Mutating a minibinder against a DarT domain protein

The starting design is a 65-residue, three-helix minibinder set against a DarT domain-containing protein from Nitrobacteraceae.

Target sequence: MNLDVFLAKVRASKQFNYFYHFTDKANLASIRERGILSTSELRRLGIFDKVRTGGDANSLQSDIQTGTDKYVCLCFTNNHPMSFRASERGIDPVYLSINPEIIKLPGVMITNAASNQGGVVKQAAEIALDELHLDPIYSWIDWTHHPEARDHRILAEKYEVLVPKNVAVGYIVAGL

Starting binder sequence: MSDEQERKVRKILREFIEANREIIESGSREELEALKERMYDFLERNPDVVQLMKPVYMRVLKKLK

A model of the two together, with the target as the first chain:
Amino acid sequence: MNLDVFLAKVRASKQFNYFYHFTDKANLASIRERGILSTSELRRLGIFDKVRTGGDANSLQSDIQTGTDKYVCLCFTNNHPMSFRASERGIDPVYLSINPEIIKLPGVMITNAASNQGGVVKQAAEIALDELHLDPIYSWIDWTHHPEARDHRILAEKYEVLVPKNVAVGYIVAGL
Amino acid sequence: MSDEQERKVRKILREFIEANREIIESGSREELEALKERMYDFLERNPDVVQLMKPVYMRVLKKLK
């Protein structure tokens, strides 16, 4: 799919006009200064221990093994229930709204499931967008009375946008 | 989300909260722990509810401290 065609769908959406990143409120000062950094960039800069990550040791190892640690992961919706599991661990989650133009940056990848899981393929954005089912996100569908539409929407909420290295502050349009 | 979709989502949430009101207000620790897990299951199966549920979920977590 041509990226300008995709961006037109995002702008026409009545519900989701951004990509989304959830983080701990404690990280906002660092994000204002440095943007959102991948865990690989946090380690390279020697500041990984100063950021509150939501992952346990197994999750962080899976990120390294899959190469996901080199990316900032974004979601297509701001409704992921994992934010509630994070709250249980004492994380104070907030969603940052990310300018969808970021999809035009070199090396942006997309996955159809959590990117740190084995067997999940990272694809270039134009290729992945032809293969994803985007209508459950960007078209109005009454999922409350249509179980099939609900299931498709639940699957689509697990799609990820992978931005190499960092998300610069200029792409963060709300939540700071 | 359209006004119609938001109304339907809020109705589903209200029904869930009303069905669990006694536990939310005065449940034992065991009942609150079980409710917490039912809330996760509810969130996974009902898109668009996550942000609306947050105040109730934080109240349950606070009681479990």
């Amino acid at each position: 799919m041509n990226l300008d065609v995709f961006l037109a769908k995002v702008r026409a959406s009545k519900q989701f006009n951004y990509f989304y990143h959830f983080t701990d409120k404690a990280n906002l000062a660092s994000i204002r200064e440095r943007g959102i950094l991948s865990t690989s960039e946090l380690r390279r800069l020697g500041i990984f221990d100063k950021v509150r990550t939501g992952g346990d040791a197994n999750s962080l190892q899976s990120d390294i093994q899959t190469g996901t640690d080199k990316y900032v992961c974004l979601c297509f919706t701001n409704n992921h229930p994992m934010s509630f599991r994070a709250s249980e661990r004492g994380i104070d989650p907030v969603y940052l709204s990310i300018n969808p133009e970021i999809i035009k940056l070199p090396g942006v990848m997309i996955t159809n499931a959590a990117s740190n899981q084995g067997g999940v393929v990272k694809q270039a954005a134009e290729i992945a967008l032809d293969e994803l089912h985007l209508d459950p996100i960007y078209s109005w569908i009454d999922w409350t009375h249509h179980p099939e539409a609900r299931d498709h929407r639940i699957l689509a909420e697990k799609y990820e946008v992978l931005v190499p290295k960092n998300v610069a502050v200029g792409y963060i349009v709300a939540g700071l | 989300m359209s006004d119609e979709q938001e109304r339907k989502v809020r109705k589903i949430l209200r029904e869930f909260i009303e069905a669990n009101r006694e536990i939310i207000e005065s449940g034992s620790r065991e009942e609150l722990e079980a409710l917490k897990e039912r809330m996760y299951d509810f969130l996974e199966r009902n898109p668009d509810v996550v942000q609306l549920m947050k105040p109730v979920y934080m109240r349950v977590l606070k009681k479990l401290k």

The binder's first helix lies along the target's Trp140 to Thr144 loop, while its second and third flank the target helix bearing Pro81 and Phe84. The loop between those two binder helices reaches the target's Gln15, Asn79 and Arg153. All structures and binding changes here are a model's predictions, not observations. Each round mutates the best binder so far, called the reference, which is replaced only when a variant improves on it.

Does D48N make the modelled association less stable?

Prediction: Yes, much less, with no reliable placement of the binder. Its loop residue Asp48 hydrogen-bonds to the target's Gln15, Asn79 and Trp143 and forms a salt bridge with Arg153. Asparagine is similar in shape but neutral, so the charge probably matters, despite the target's nearby Glu157.

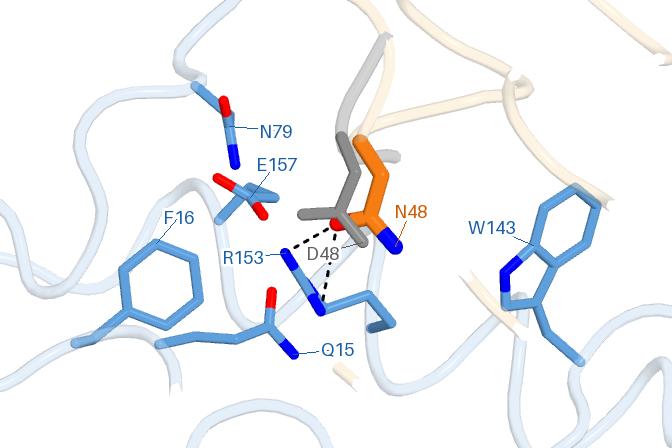
D48N near Gln15, Asn79 and Arg153, with the old side chain gray, the new one orange and target residues blue. In every panel, a dashed line is a polar contact in that particular model; the description keeps to bonds found in a majority of the models.

Does I24L+Q51N retain, exceed or fall short of the reference's predicted binding?

Prediction: It exceeds it and becomes the reference. Position 24, in the first helix, makes no lasting target contact either way. In the third helix, Gln51's hydrogen bond to the target's Asn78 backbone gives way to a glancing touch, while the binder's Leu43 gains Pro81 and Lys54 gains Phe84. The binder may settle differently, but neither mutation can be credited alone.

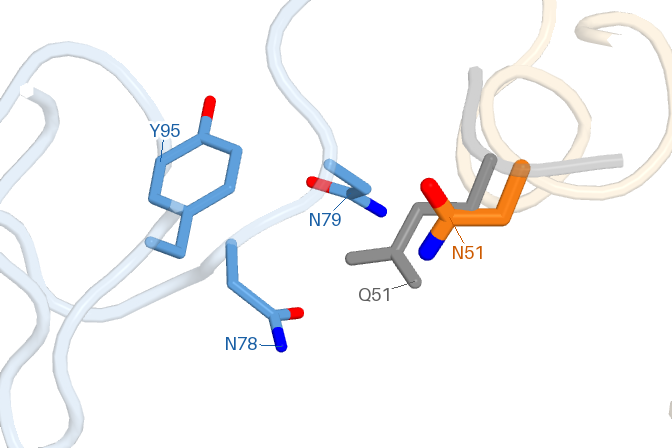
Q51N near the target's Asn78, Asn79 and Tyr95.

What would you expect I12K+V50N to do to binding strength?

Prediction: Probably weaken it greatly, leaving the binder's position uncertain. Ile12, in the first helix, rests against the target's Trp143 and Thr144; Val50, in the third, nestles among Asn79, His80, Pro81 and Phe84. Charged or polar replacements plausibly suit these sheltered sites poorly.

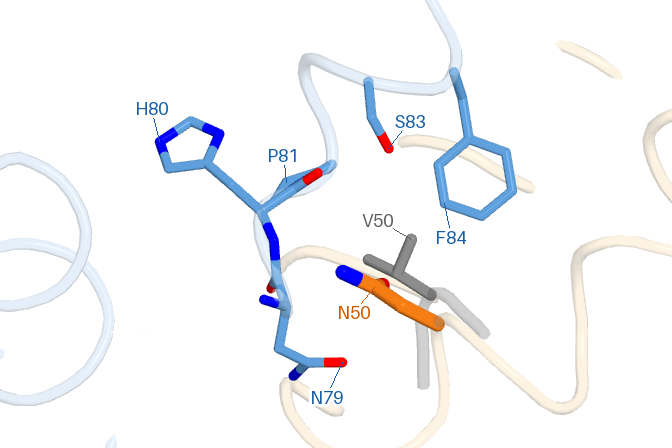
V50N near the target's Asn79, Pro81 and Phe84.

Does E4N+Y57D destabilize the modelled complex?

Prediction: Yes, severely, and no dependable arrangement emerges. Glu4, in the first helix, has no regular target partner, but Tyr57, in the third, leans on the target's Phe84 and hydrogen-bonds to Glu88. Aspartate removes the ring and could repel Glu88, making it the likelier culprit.

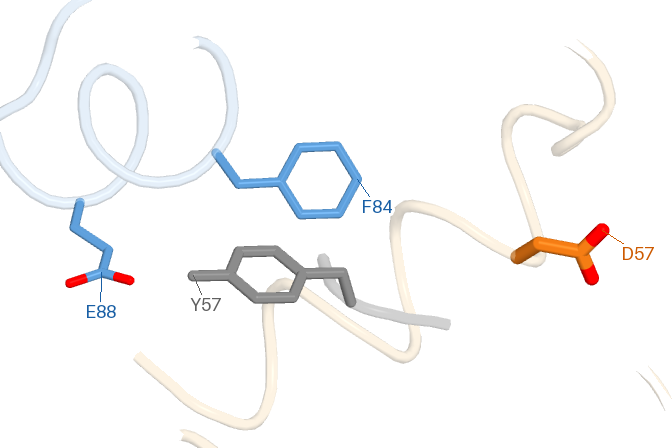
Y57D laid onto the earlier design's pose, near the target's Phe84 and Glu88.

Does V9L+D48S match, beat or trail the reference in predicted binding?

Prediction: It trails it. Leu9, in the first helix, keeps valine's contact with the target's Trp143. Ser48 hydrogen-bonds to Asn79 and Arg153 but gives up the salt bridge and the bonds to Gln15 and Trp143, which likely explains the decline.

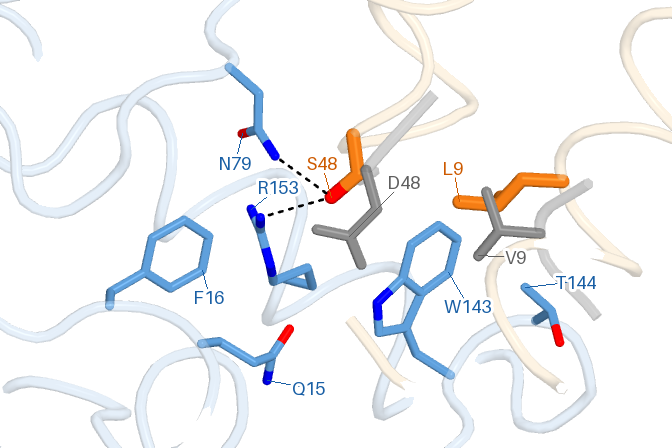
V9L+D48S near the target's Asn79, Trp143 and Arg153.

How would you expect N46L+V50D to affect binding?

Prediction: Probably weaken it sharply; the model cannot settle on a pose. The binder's loop residue Asn46 had touched the target's Trp143. Asp50 would put a charge beside Pro81 and Phe84, where shedding water is likely costly, though either mutation could be responsible.

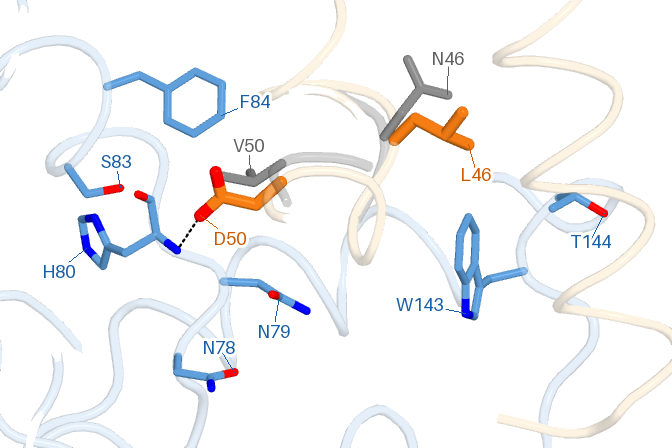
N46L+V50D near the target's Asn79, Phe84 and Trp143.

Does K54F make the modelled association less stable?

Prediction: Yes, far less, with no trustworthy docking. Lys54, in the third helix, lies against the target's Phe84. Another ring might seem a natural partner, but perhaps the site favors a flexible chain with a polar tip.

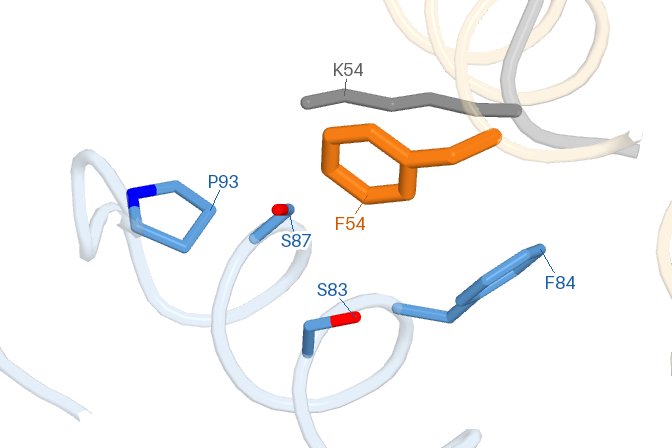
K54F near the target's Ser83, Phe84 and Ser87.

Does E4R+Q5R retain, exceed or fall short of the reference's predicted binding?

Prediction: It falls short. In the first helix, position 4 remains without a partner. Arg5 still touches the target's Trp140 but trades glutamine's hydrogen bond there for one to Gln15, and approaches the like-charged Arg153. The binder's Val9 and Ile12 both lose Trp143, suggesting a disturbed helix.

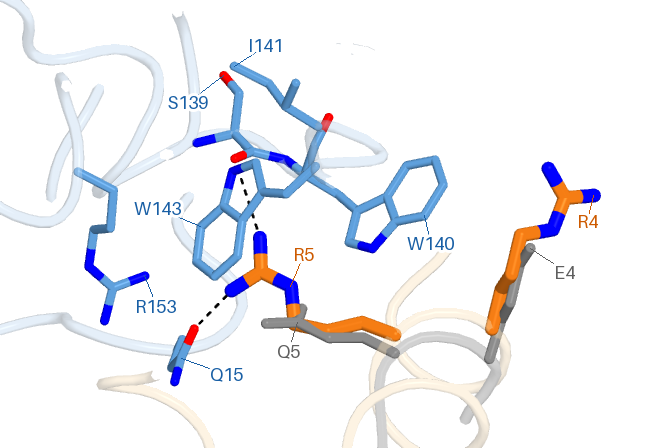
E4R+Q5R near the target's Gln15, Trp140 and Arg153.

What, if anything, should K8Y+V50A do to binding strength?

Prediction: Probably strengthen it, so this becomes the reference. In the first helix, Lys8's salt bridge with the target's Asp142 is exchanged for tyrosine contacts with Trp140 and Trp143. The smaller Ala50 keeps Asn79 and Phe84, and the binder's Tyr40 regains Phe84. Aromatic contact could drive the gain, but the mutations are not tested separately.

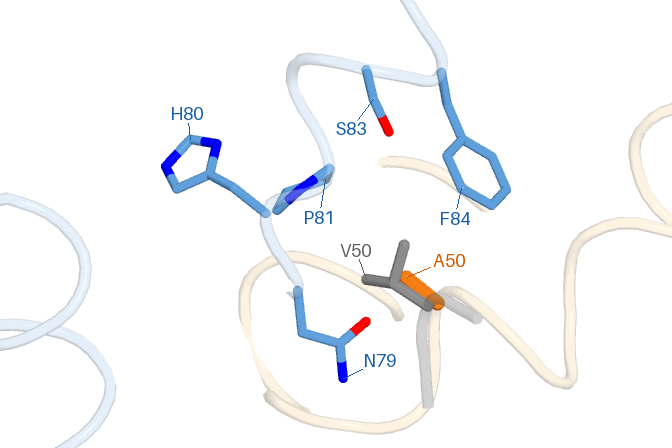
V50A near the target's Asn79, Pro81 and Phe84.

Does D48S alone destabilize the modelled complex?

Prediction: Yes, drastically, and the pose becomes unreliable. In this reference, Asp48 holds the target's Gln15 and Arg153. Serine is shorter and uncharged, which again points to the salt bridge as an anchor.

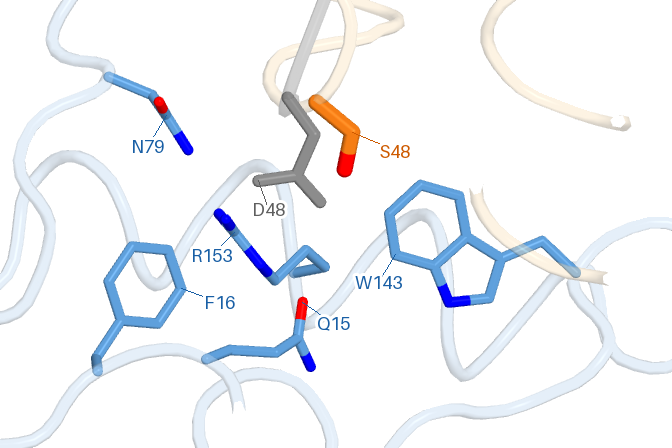
D48S near the target's Gln15, Asn79 and Arg153.

Does R45Q+K54F match, beat or trail the reference in predicted binding?

Prediction: It trails it. Position 45, in the second helix, only grazes the target's Arg150 and Ile154, before and after. Phe54 now finds a place against Phe84 and Ser87, and the binder's Asn51 gains a backbone hydrogen bond with Asn79. These contacts do not explain the loss.

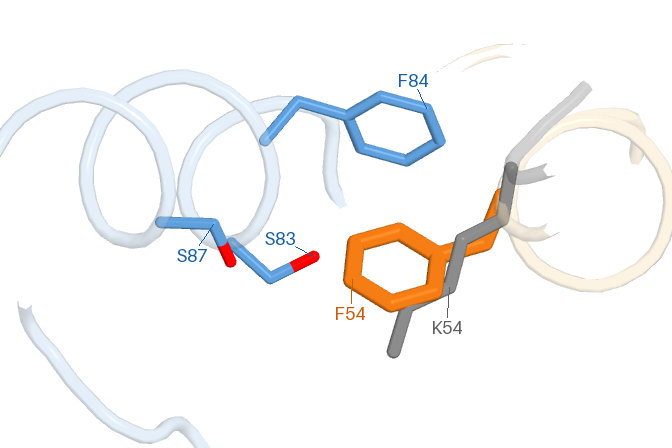
K54F near the target's Ser83, Phe84 and Ser87.

What would you expect of E44R+N46Q for binding strength?

Prediction: Probably weaker binding. In the second helix, Glu44 rests against the target's Pro81, which Arg44 merely brushes; position 46 skims Arg150 either way. The binder's Tyr40 loses Phe84 and its hydrogen bond to Glu88, perhaps outweighing Tyr8's new bonds to Thr144.

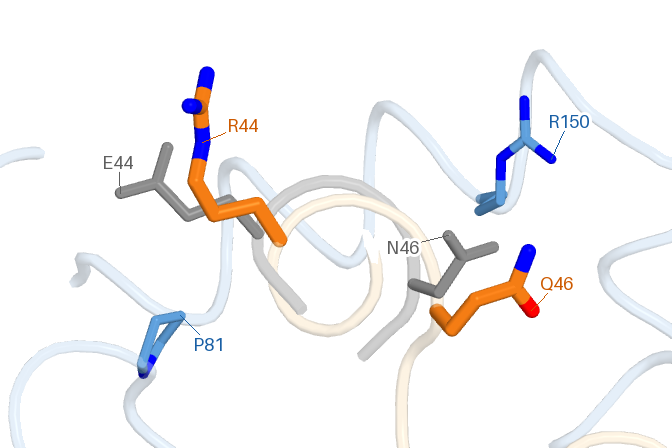
E44R+N46Q near the target's Pro81 and Arg150.

Does Y8W+D48F make the modelled association less stable?

Prediction: Yes, by a wide margin, with no credible pose. Trp8 brings a larger ring to the target's Trp140 and Trp143, while Phe48 can make neither aspartate's bond to Gln15 nor its salt bridge. Losing Asp48 could suffice, so tryptophan's own effect is unknown.

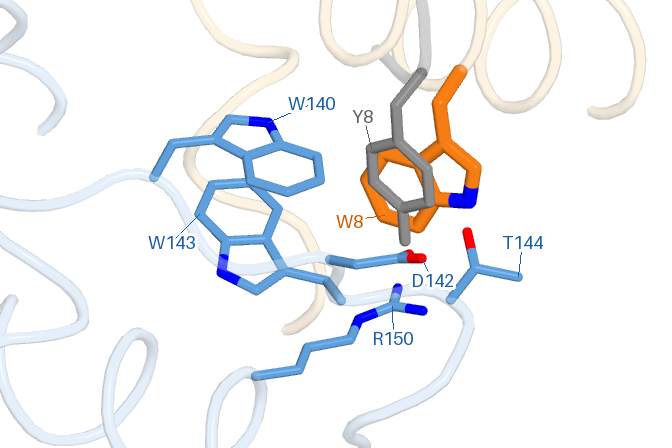
Y8W near the target's Trp140, Asp142 and Trp143.

Does Y40D+L43W retain, exceed or fall short of the reference's predicted binding?

Prediction: It falls far short and cannot be placed with confidence. In the second helix, Tyr40 covers the target's Phe84 and Arg85 and bonds to Glu88, while Leu43 meets Pro81 and Phe84. Aspartate may repel Glu88, and tryptophan may crowd the site.

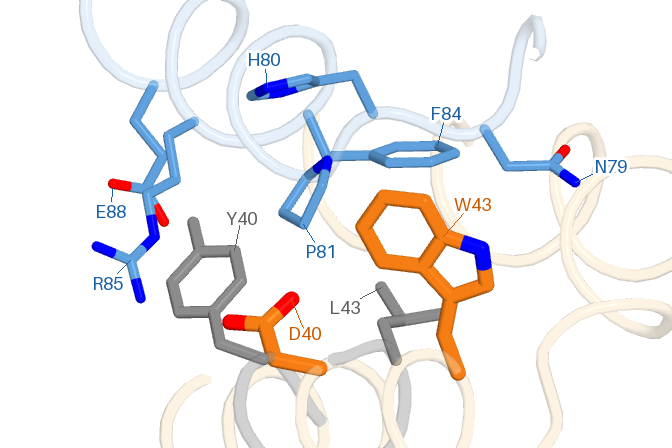
Y40D+L43W near the target's Pro81, Phe84 and Glu88.

How should Y8R+N51W affect binding?

Prediction: Probably weaken it greatly. Arg8 forms a salt bridge with the target's Asp142 and reaches Thr144 and His145, but abandons both tryptophans. Trp51 loses even asparagine's light touch on Asn79. The salt bridge apparently cannot make up for the combined losses.

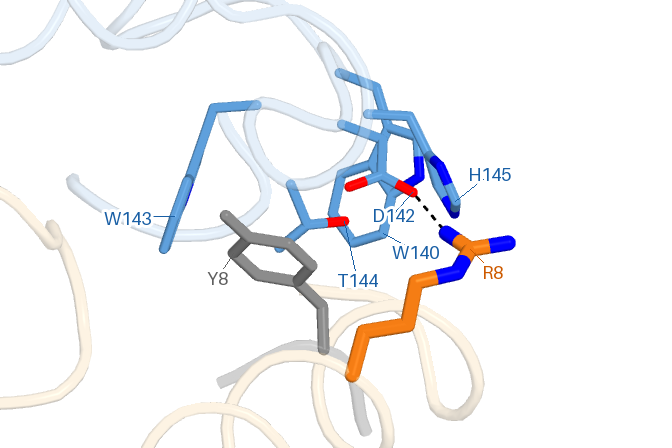
Y8R near the target's Trp140, Asp142 and His145.

Does L43A destabilize the modelled complex?

Prediction: No, it becomes more stable, and this is the new reference. Ala43 still touches the target's Pro81 and Phe84, while the binder's Tyr40 gains Pro81 and Ala50 gains His80 and Pro81. Less bulk seems to allow a closer fit, although Tyr40 and Tyr57 lose hydrogen bonds to Glu88 and the Phe84 backbone, respectively.

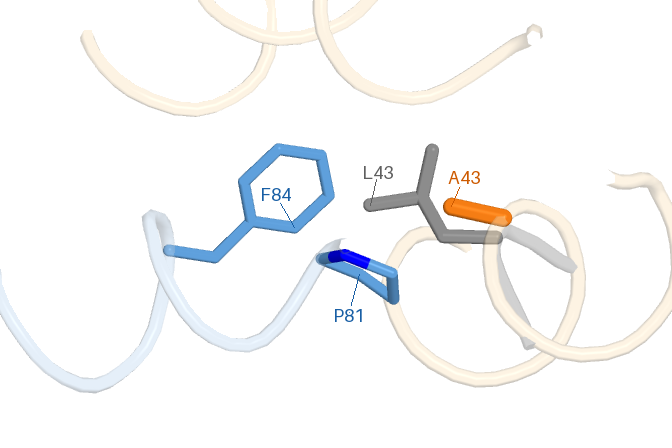
L43A near the target's Pro81 and Phe84.

Does E44Y match, beat or trail the reference in predicted binding?

Prediction: It roughly matches it, so the reference stays. Glu44 touches the target's Pro81 and forms a salt bridge with Lys158; Tyr44 lies against Ile154 instead. The nonpolar contact may offset the lost charge pair.

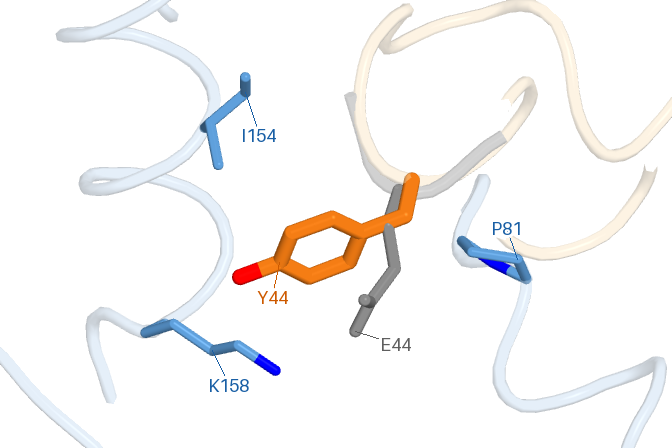
E44Y near the target's Pro81, Ile154 and Lys158.

The best design carries K8Y+I24L+L43A+V50A+Q51N. It is predicted to bind far better than the start, through a confidently modelled interface.

Final binder sequence: MSDEQERYVRKILREFIEANREILESGSREELEALKERMYDFAERNPDVANLMKPVYMRVLKKLK

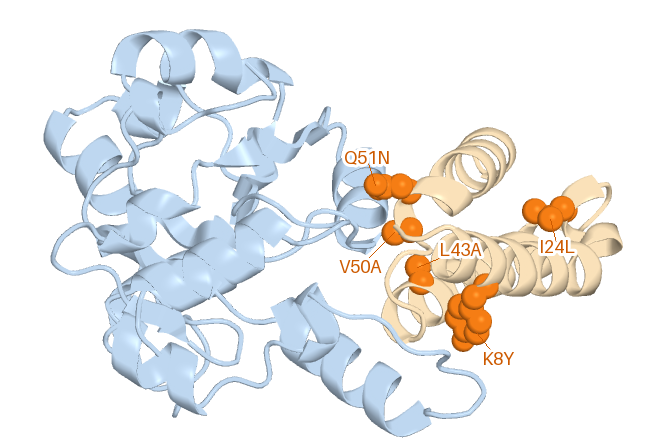
The whole final complex, with the target pale blue, the binder pale orange and side chains that differ from the start as orange spheres.

What does this target want from a binder? The predictions favor aspartate at binder position 48, facing the target's Gln15 and Arg153; every variant replacing it fares worse. Around the target's Pro81 and Phe84, they favor small nonpolar side chains at 43 and 50, flanked by tyrosines at 40 and 57 and lysine at 54. Tyrosine at 8 appears to suit the target's Trp140 and Trp143, and Asn51 ends up hydrogen-bonded to Asn79. Position 44 accepts glutamate or tyrosine.

The predictions argue against an uncharged residue at 48 and phenylalanine at 54. More tentatively, since these come from paired mutations, they disfavor polar residues at 50, bulk at 43 or 51, aspartate in place of the tyrosines near the target's Glu88, and arginine at 5, 8 or 44.